# Nanobody mutations at the interface with the HPr-like protein Crh

The target was the HPr-like protein Crh from Bacillaceae: MLIKRMKVQLSGGLLARHTALFVREACSFQSDIFLSKDGKCVNGKSIMKVMALAVKKGDEITLLTNGADEHVAARTLEEFLLTKHR

The starting binder was a 124-residue nanobody (VHH): QVQLQESGGGLVQAGGSLRLSCTTSGFISGPTMDSWFRQAPGEEREFVGAITSSGDYIDYADSVKGRFTISRDNAKNTFYLQMNSLKTEDTAVYYCAKFVFRFGTGGGVADYYWGQGTQVTVSS

Structure prediction before any mutation:
Amino acid sequence: MLIKRMKVQLSGGLLARHTALFVREACSFQSDIFLSKDGKCVNGKSIMKVMALAVKKGDEITLLTNGADEHVAARTLEEFLLTKHR
Amino acid sequence: QVQLQESGGGLVQAGGSLRLSCTTSGFISGPTMDSWFRQAPGEEREFVGAITSSGDYIDYADSVKGRFTISRDNAKNTFYLQMNSLKTEDTAVYYCAKFVFRFGTGGGVADYYWGQGTQVTVSS
Repeated sequence: MLIKRMKVQLSGGLLARHTALFVREACSFQSDIFLSKDGKCVNGKSIMKVMALAVKKGDEITLLTNGADEHVAARTLEEFLLTKHR
Repeated sequence: QVQLQESGGGLVQAGGSLRLSCTTSGFISGPTMDSWFRQAPGEEREFVGAITSSGDYIDYADSVKGRFTISRDNAKNTFYLQMNSLKTEDTAVYYCAKFVFRFGTGGGVADYYWGQGTQVTVSS
């Protein structure tokens, strides 16, 4: 189980199109993926749940990965959130 | 039914110390993230710190690093926030929370439990 806390750098955060891209990437991993903001934790593979977090640039969020590919999952999804432009 | 109760809040002078406790009643199965949050009047709720149920991972907000320590006592179903070198900016209602991980297909489902909050007031 890996846990990473970060400040989101992605321009526009995880709203609309970026949510779909993030969730598609998360679904490519076998690991369970959780995303947490302000005490709310959601399934990182659910578009509806991730969109409801309303993650914005500058937000502090926590990423949790658990499974056989948890290290690759954590690295990939962290890079997604810390990339200023997609 | 799972319930969390904070205790240990109160009035303290700046530079002082206070220890908050969060006691869990009811049964929780599986790994958890045990967390502290705070909310000052007119502000959004702020993350303070967290510890995993195994104790292998501990994290703090930058504003409290070096001053606050989170710990656990499994025998008492309790986790703590030791607050040292308190500042007037630390004045808030402090909430404990447990995030219960459910691992499985499709990313799992998590349950989150909150306490009712305890007031901490730091006077100059």

Residues are numbered sequentially along each chain, not by an antibody scheme. Nothing was measured at the bench; all structures and effects on binding are a model's predictions.

The site lay mostly on the target's strands, where I3, F34, C41 and L64 offered nonpolar surface among the polar R5, D32, N43 and N66. Loop residues, including M1, D38 and G39, bordered it. In the starting complex, the binder's CDR3 gathered F99, F101, F103 and A110 around target F34, while the backbone of G104 and G107 hydrogen-bonded to target D32. Binder M33 and Y57 rested on target I3, binder F47 on target R5, and binder F37, Y112 and W114 on target G39.

Each trial was compared with the parent sequence, meaning the best design up to that point.

## Trial 1: F101I

F101I, in CDR3, was predicted to weaken binding. The phenylalanine had lain against target M1, F34 and L64, whereas the isoleucine variant could not be placed reliably. Since both residues are hydrophobic, the reach and flat face of the ring probably mattered.

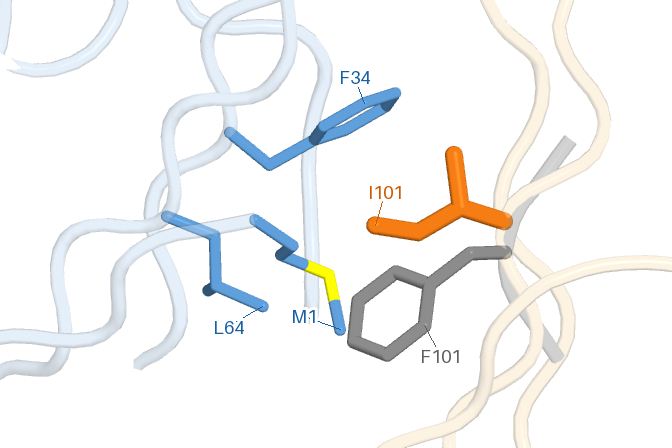
F101I beside target M1, F34 and L64, with the old side chain in gray, the new one in orange and target residues in blue. Dashes in these pictures mark polar contacts in a single prediction; the text follows the consensus of the predictions, so the two can differ.

## Trial 2: G108Y

Predicted affinity decreased with G108Y, also in CDR3. The glycine had only grazed target F34 and N43, and the variant had no dependable pose. A tyrosine may have been too bulky here, or the loop may have needed glycine's backbone freedom.

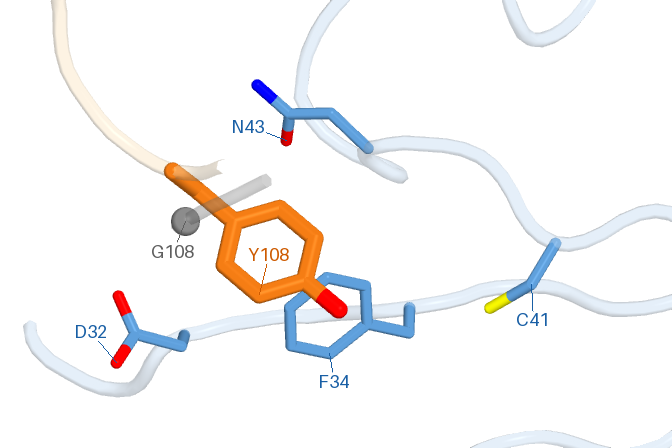
G108Y laid onto the parent's pose, with target D32, F34, C41 and N43.

## Trial 3: M33N

The CDR1 mutation M33N had a negative predicted effect. Methionine had made a nonpolar contact with target I3. The new arrangement was uncertain, but a shorter, polar asparagine would plausibly be a poor partner for an isoleucine.

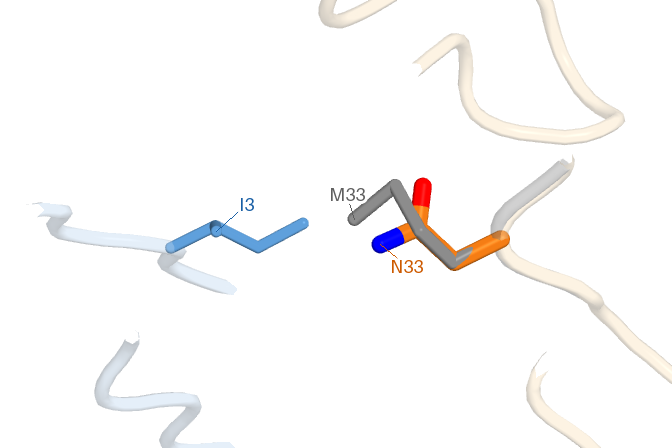
M33N superimposed on the parent's pose, next to target I3.

## Trial 4: G104V

With G104V in CDR3, the nanobody was predicted to bind more weakly. The glycine backbone had hydrogen-bonded to target D32, and the model gave no trustworthy placement for the variant. Branched valine restricts backbone angles and may have disfavored the turn that made this bond.

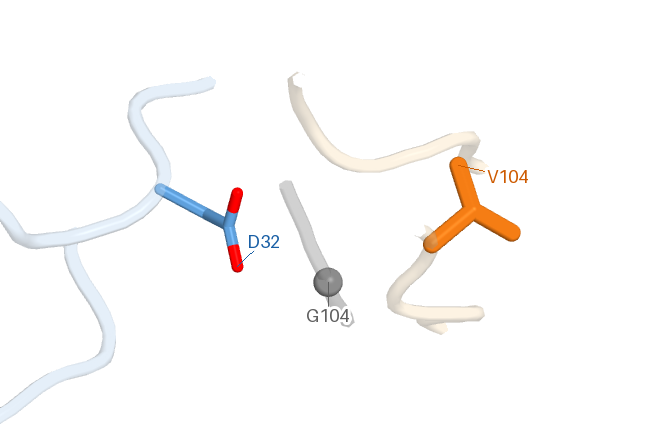
G104V and target D32.

## Trial 5: F99M/G108Y

The CDR3 pair F99M/G108Y was predicted to bind worse. Binder F99 had contacted target F34 and C41, with G108 at the margin of target F34 and N43; the new contacts could not be assigned. Because G108Y was already unfavorable alone, the trial said little about methionine at 99.

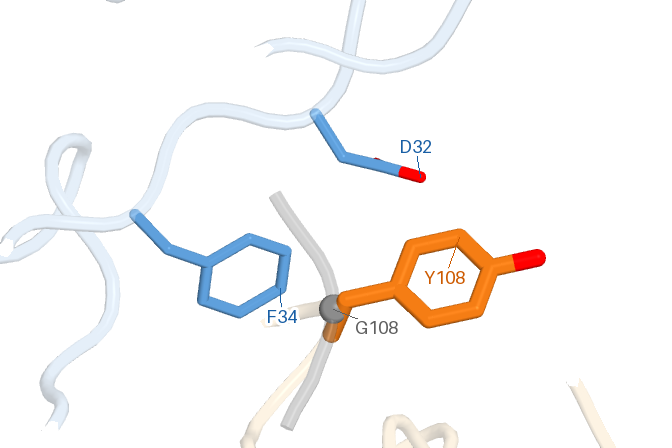
The G108Y mutation of this pair, with target D32 and F34.

## Trial 6: G108A

G108A decreased predicted affinity. Glycine's light contact with target F34 and N43 again gave way to an uncertain pose. With a methyl group unfavorable as well as a ring, the likely reading was that this part of CDR3 had little tolerance for a side chain, for reasons of space or backbone shape.

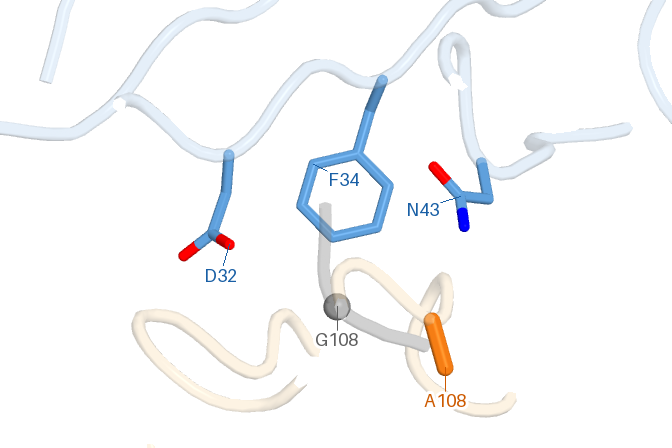
G108A overlaid on the parent's pose, with target D32, F34 and N43.

## Trial 7: F103G/Y112D

For F103G/Y112D, both in CDR3, the predicted effect was negative, and the starting design remained the parent sequence. Binder F103 had spanned target M1, D32, F34, L64 and N66, while Y112 had leaned on target G39. No reliable complex emerged. Removing the broadly engaged F103 ring was a plausible cause, although the two mutations could not be separated.

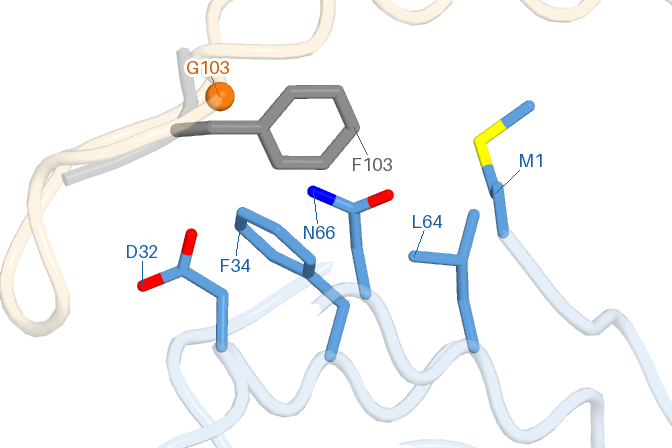
F103G laid onto the parent's pose, among target M1, D32, F34, L64 and N66.

## Trial 8: Y112N

Y112N was predicted to strengthen binding, and the variant became the parent sequence. Where the CDR3 tyrosine had rested on target G39, asparagine hydrogen-bonded to the backbone of target C41. Elsewhere, the backbone of binder Y60 gained a hydrogen bond to target R5, and binder F99 gained contact with target G39. A compact amide is a natural partner for exposed strand backbone, and it may also have let the nanobody settle more favorably.

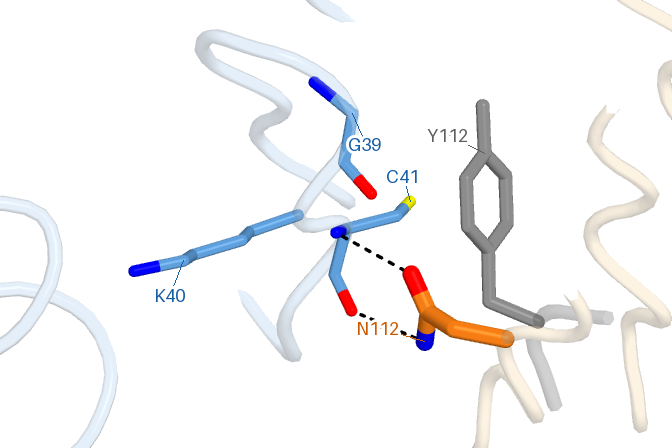
Y112N with target G39, K40 and C41.

## Trial 9: F103L/G107V

On the new parent sequence, F103L/G107V in CDR3 was predicted to weaken binding. Leucine kept the contacts with target F34 and N66 but lost those with M1, D32 and L64. Binder G107, which in this parent only brushed target D32, N43 and K45, became a valine whose backbone bonded to D32.

The rest of the loop also changed partners: binder T105 and G106 gained backbone hydrogen bonds to target D32, G106 gained one to target K45, and binder G108 lost its bond to target N43. The added bonds may not have repaid the reduced packing, though valine could have carried its own cost.

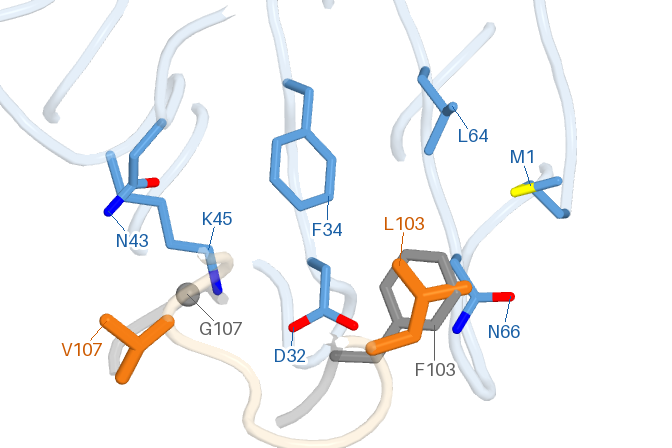
F103L/G107V with target M1, D32, F34, N43, K45, L64 and N66.

## Trial 10: F103R

Predicted affinity decreased with F103R. Arginine formed a salt bridge with target D32 in place of phenylalanine's broad packing, and binder G104 lost its backbone bond to that aspartate. New contacts from binder P31 and F101 to target M1, and from binder N112 to target C41, were evidently not enough. Covering the nonpolar patch seemed more valuable than pairing with the charge beside it.

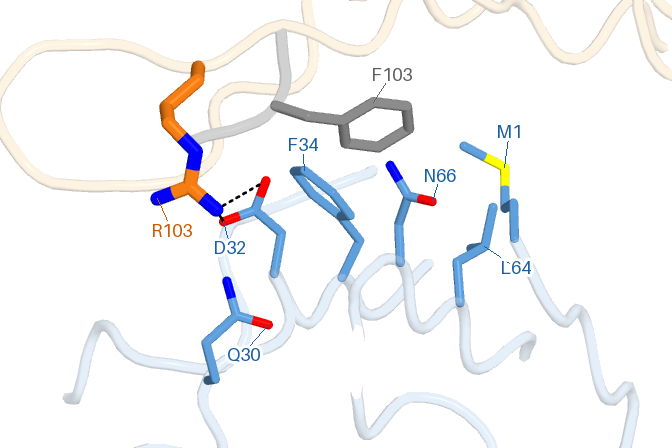
F103R with target M1, Q30, D32, F34, L64 and N66.

## Trial 11: V109I

The CDR3 variant V109I was predicted to bind worse. Valine and isoleucine both made only glancing contact with target F34, so the contacts did not explain the difference.

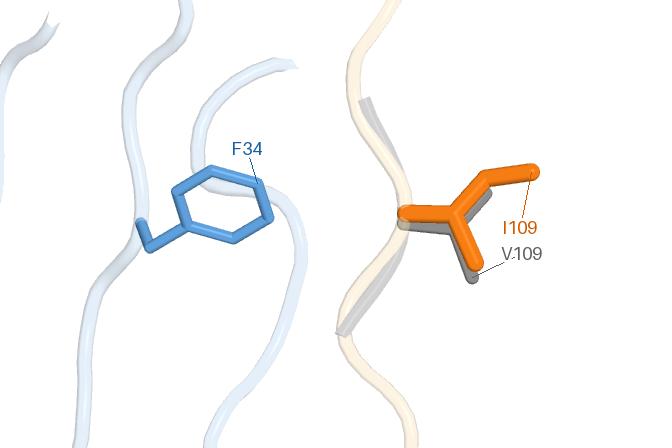
V109I near target F34.

## Trial 12: F103H

F103H had a negative predicted effect. Histidine lay against target D32 and hydrogen-bonded to it, but did not reproduce the contacts with target M1, F34, L64 and N66. Binder P31 and N112 picked up contacts with target M1 and C41, respectively, while binder F37 lost target D38 and G104 lost its bond to target D32. As with arginine, a polar side chain appeared to engage the aspartate at the expense of both nonpolar packing and a backbone bond.

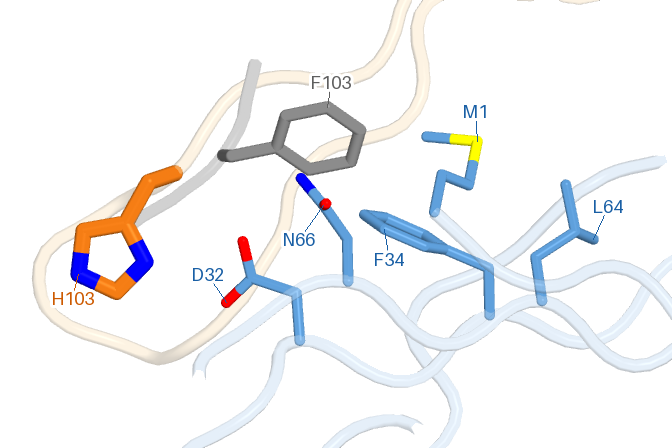
F103H with target M1, D32, F34, L64 and N66.

## Trial 13: D59W

D59W, in CDR2, was predicted to weaken binding greatly. In the parent complex the aspartate formed a salt bridge with target R5, and with tryptophan the model found no convincing arrangement. Loss of the charge pair probably contributed, perhaps along with crowding by the large indole ring.

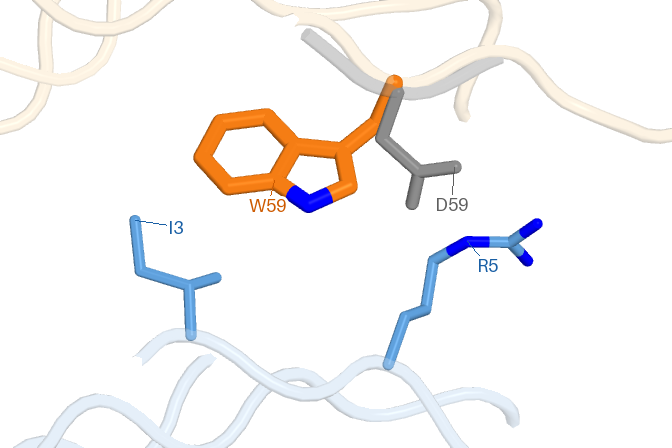
D59W superimposed on the parent's pose, with target I3 and R5.

## Trial 14: N112S

With N112S, predicted affinity decreased sharply. Asparagine had hydrogen-bonded to the backbone of target C41, and the serine variant's pose was unresolved. Serine can also form hydrogen bonds but may have been too short to reach. Simply being smaller and more polar than tyrosine did not appear sufficient here.

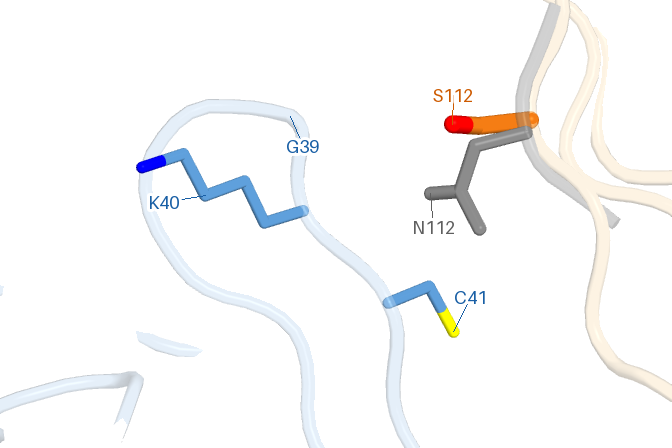
N112S laid onto the parent's pose, with target G39, K40 and C41.

## Trial 15: M33F

The M33F variant was predicted to bind much more weakly. Methionine had met target I3, but where phenylalanine would sit remained uncertain. Taken with M33N, this suggested that the CDR1 position suited a flexible nonpolar chain, and that hydrophobicity in the form of a rigid ring was no substitute.

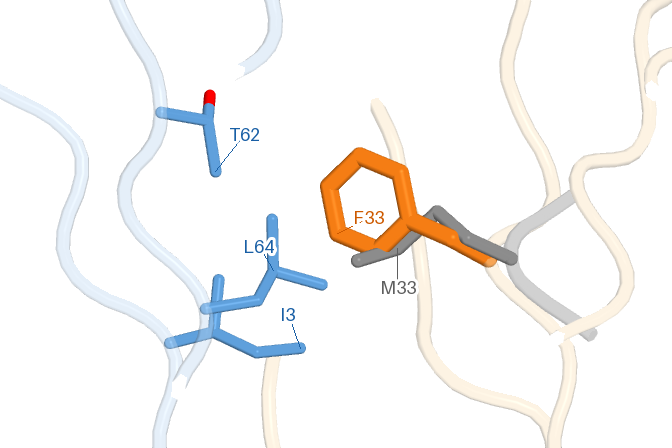
M33F with target I3, T62 and L64.

## Trial 16: Y57F

The predicted effect of Y57F, in CDR2, was negative. Both rings rested against target I3, leaving no clear reason in the contacts why the hydroxyl should have mattered.

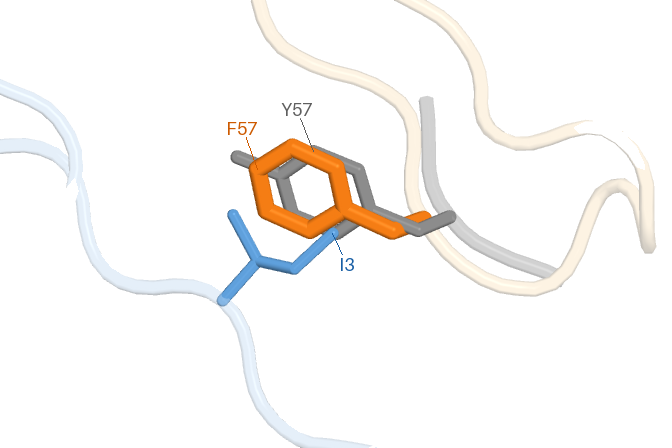
Y57F beside target I3.

## Trial 17: T105G

With T105G the nanobody was predicted to bind more tightly, and the mutation joined Y112N in the parent sequence. The CDR3 threonine had made no persistent contact, and glycine itself only skimmed target Q30 and D32. The gains came next door: binder G106 formed a backbone-to-backbone hydrogen bond with target Q30, and the backbones of G106 and G107 bonded to target D32. An unbroken run of glycines from 104 to 108 probably let the loop curl more closely around the aspartate.

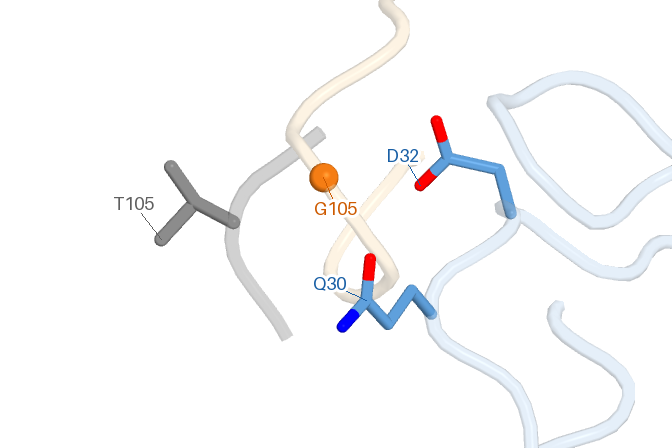
T105G with target Q30 and D32, the earlier binder laid onto the variant's pose.

## Trial 18: F99V/V109E

Predicted affinity increased greatly with F99V/V109E, and both CDR3 mutations were kept. At 99, valine retained phenylalanine's contact with target C41 and gave up the one with G39. At 109, a valine that had scarcely reached target F34 became a glutamate in a salt bridge with K49, on a target helix.

Binder G105 and G106 gained backbone hydrogen bonds to target D32 and K45, respectively, and binder N112 came against target K40, while framework W114 lost a hydrogen bond to the backbone of target G39. The new charge pair was an attractive explanation, but neither mutation was tried alone, so the credit belonged to the two together.

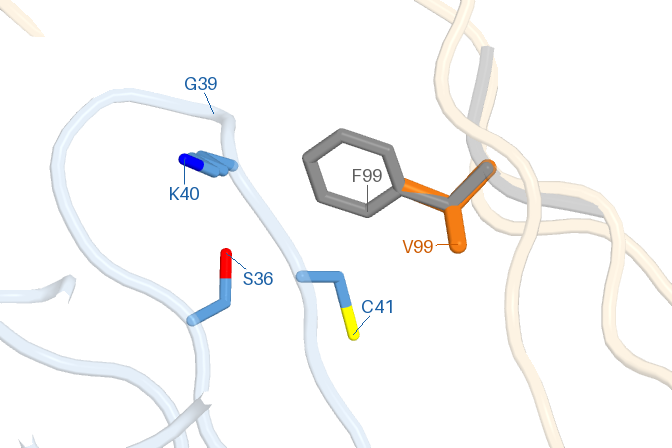
The F99V mutation of this pair, with target S36, G39, K40 and C41.

## The design carrying F99V/T105G/V109E/Y112N

The best design overall carried F99V/T105G/V109E/Y112N. It was predicted to bind far better than the start, and its interface was modelled with confidence.

Its sequence was: QVQLQESGGGLVQAGGSLRLSCTTSGFISGPTMDSWFRQAPGEEREFVGAITSSGDYIDYADSVKGRFTISRDNAKNTFYLQMNSLKTEDTAVYYCAKVVFRFGGGGGEADNYWGQGTQVTVSS

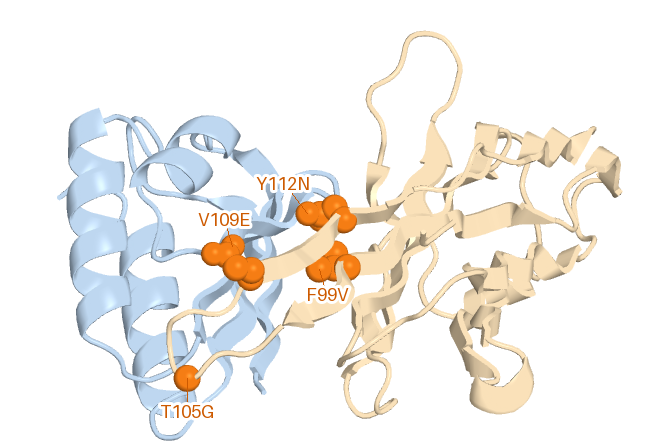
The whole final complex, with the target in pale blue, the binder in pale orange and the side chains that differ from the start as orange spheres.

## What Crh wants from a binder

At the center of the site, the predictions favored phenylalanines at binder 101 and 103, covering the nonpolar surface around target F34 and L64. Beside them they favored glycines from 104 to 108, whose backbone supplied hydrogen bonds to target D32 and its neighbors Q30, N43 and K45.

Around that center, the preferred binder residues were methionine at 33 and tyrosine at 57 against target I3, aspartate at 59 opposite target R5, and asparagine at 112 for the backbone of target C41. Valine at 99, on target C41, and glutamate at 109, opposite target K49, were favored as a pair. Framework F37, F47, Y60 and W114 and CDR3 A110 also contacted the target but were never varied.

The predictions argued against adding side chains at binder 104 or 108, shrinking the ring at 101, or trading the ring at 103 for a polar partner to target D32. The largest predicted penalties came from aromatic replacements at 33 and 59 and from shortening the asparagine at 112 to serine. Even the conservative Y57F and V109I were unfavorable. On the whole, new polar contacts accompanied better predicted binding when the packing of F101 and F103 was left in place.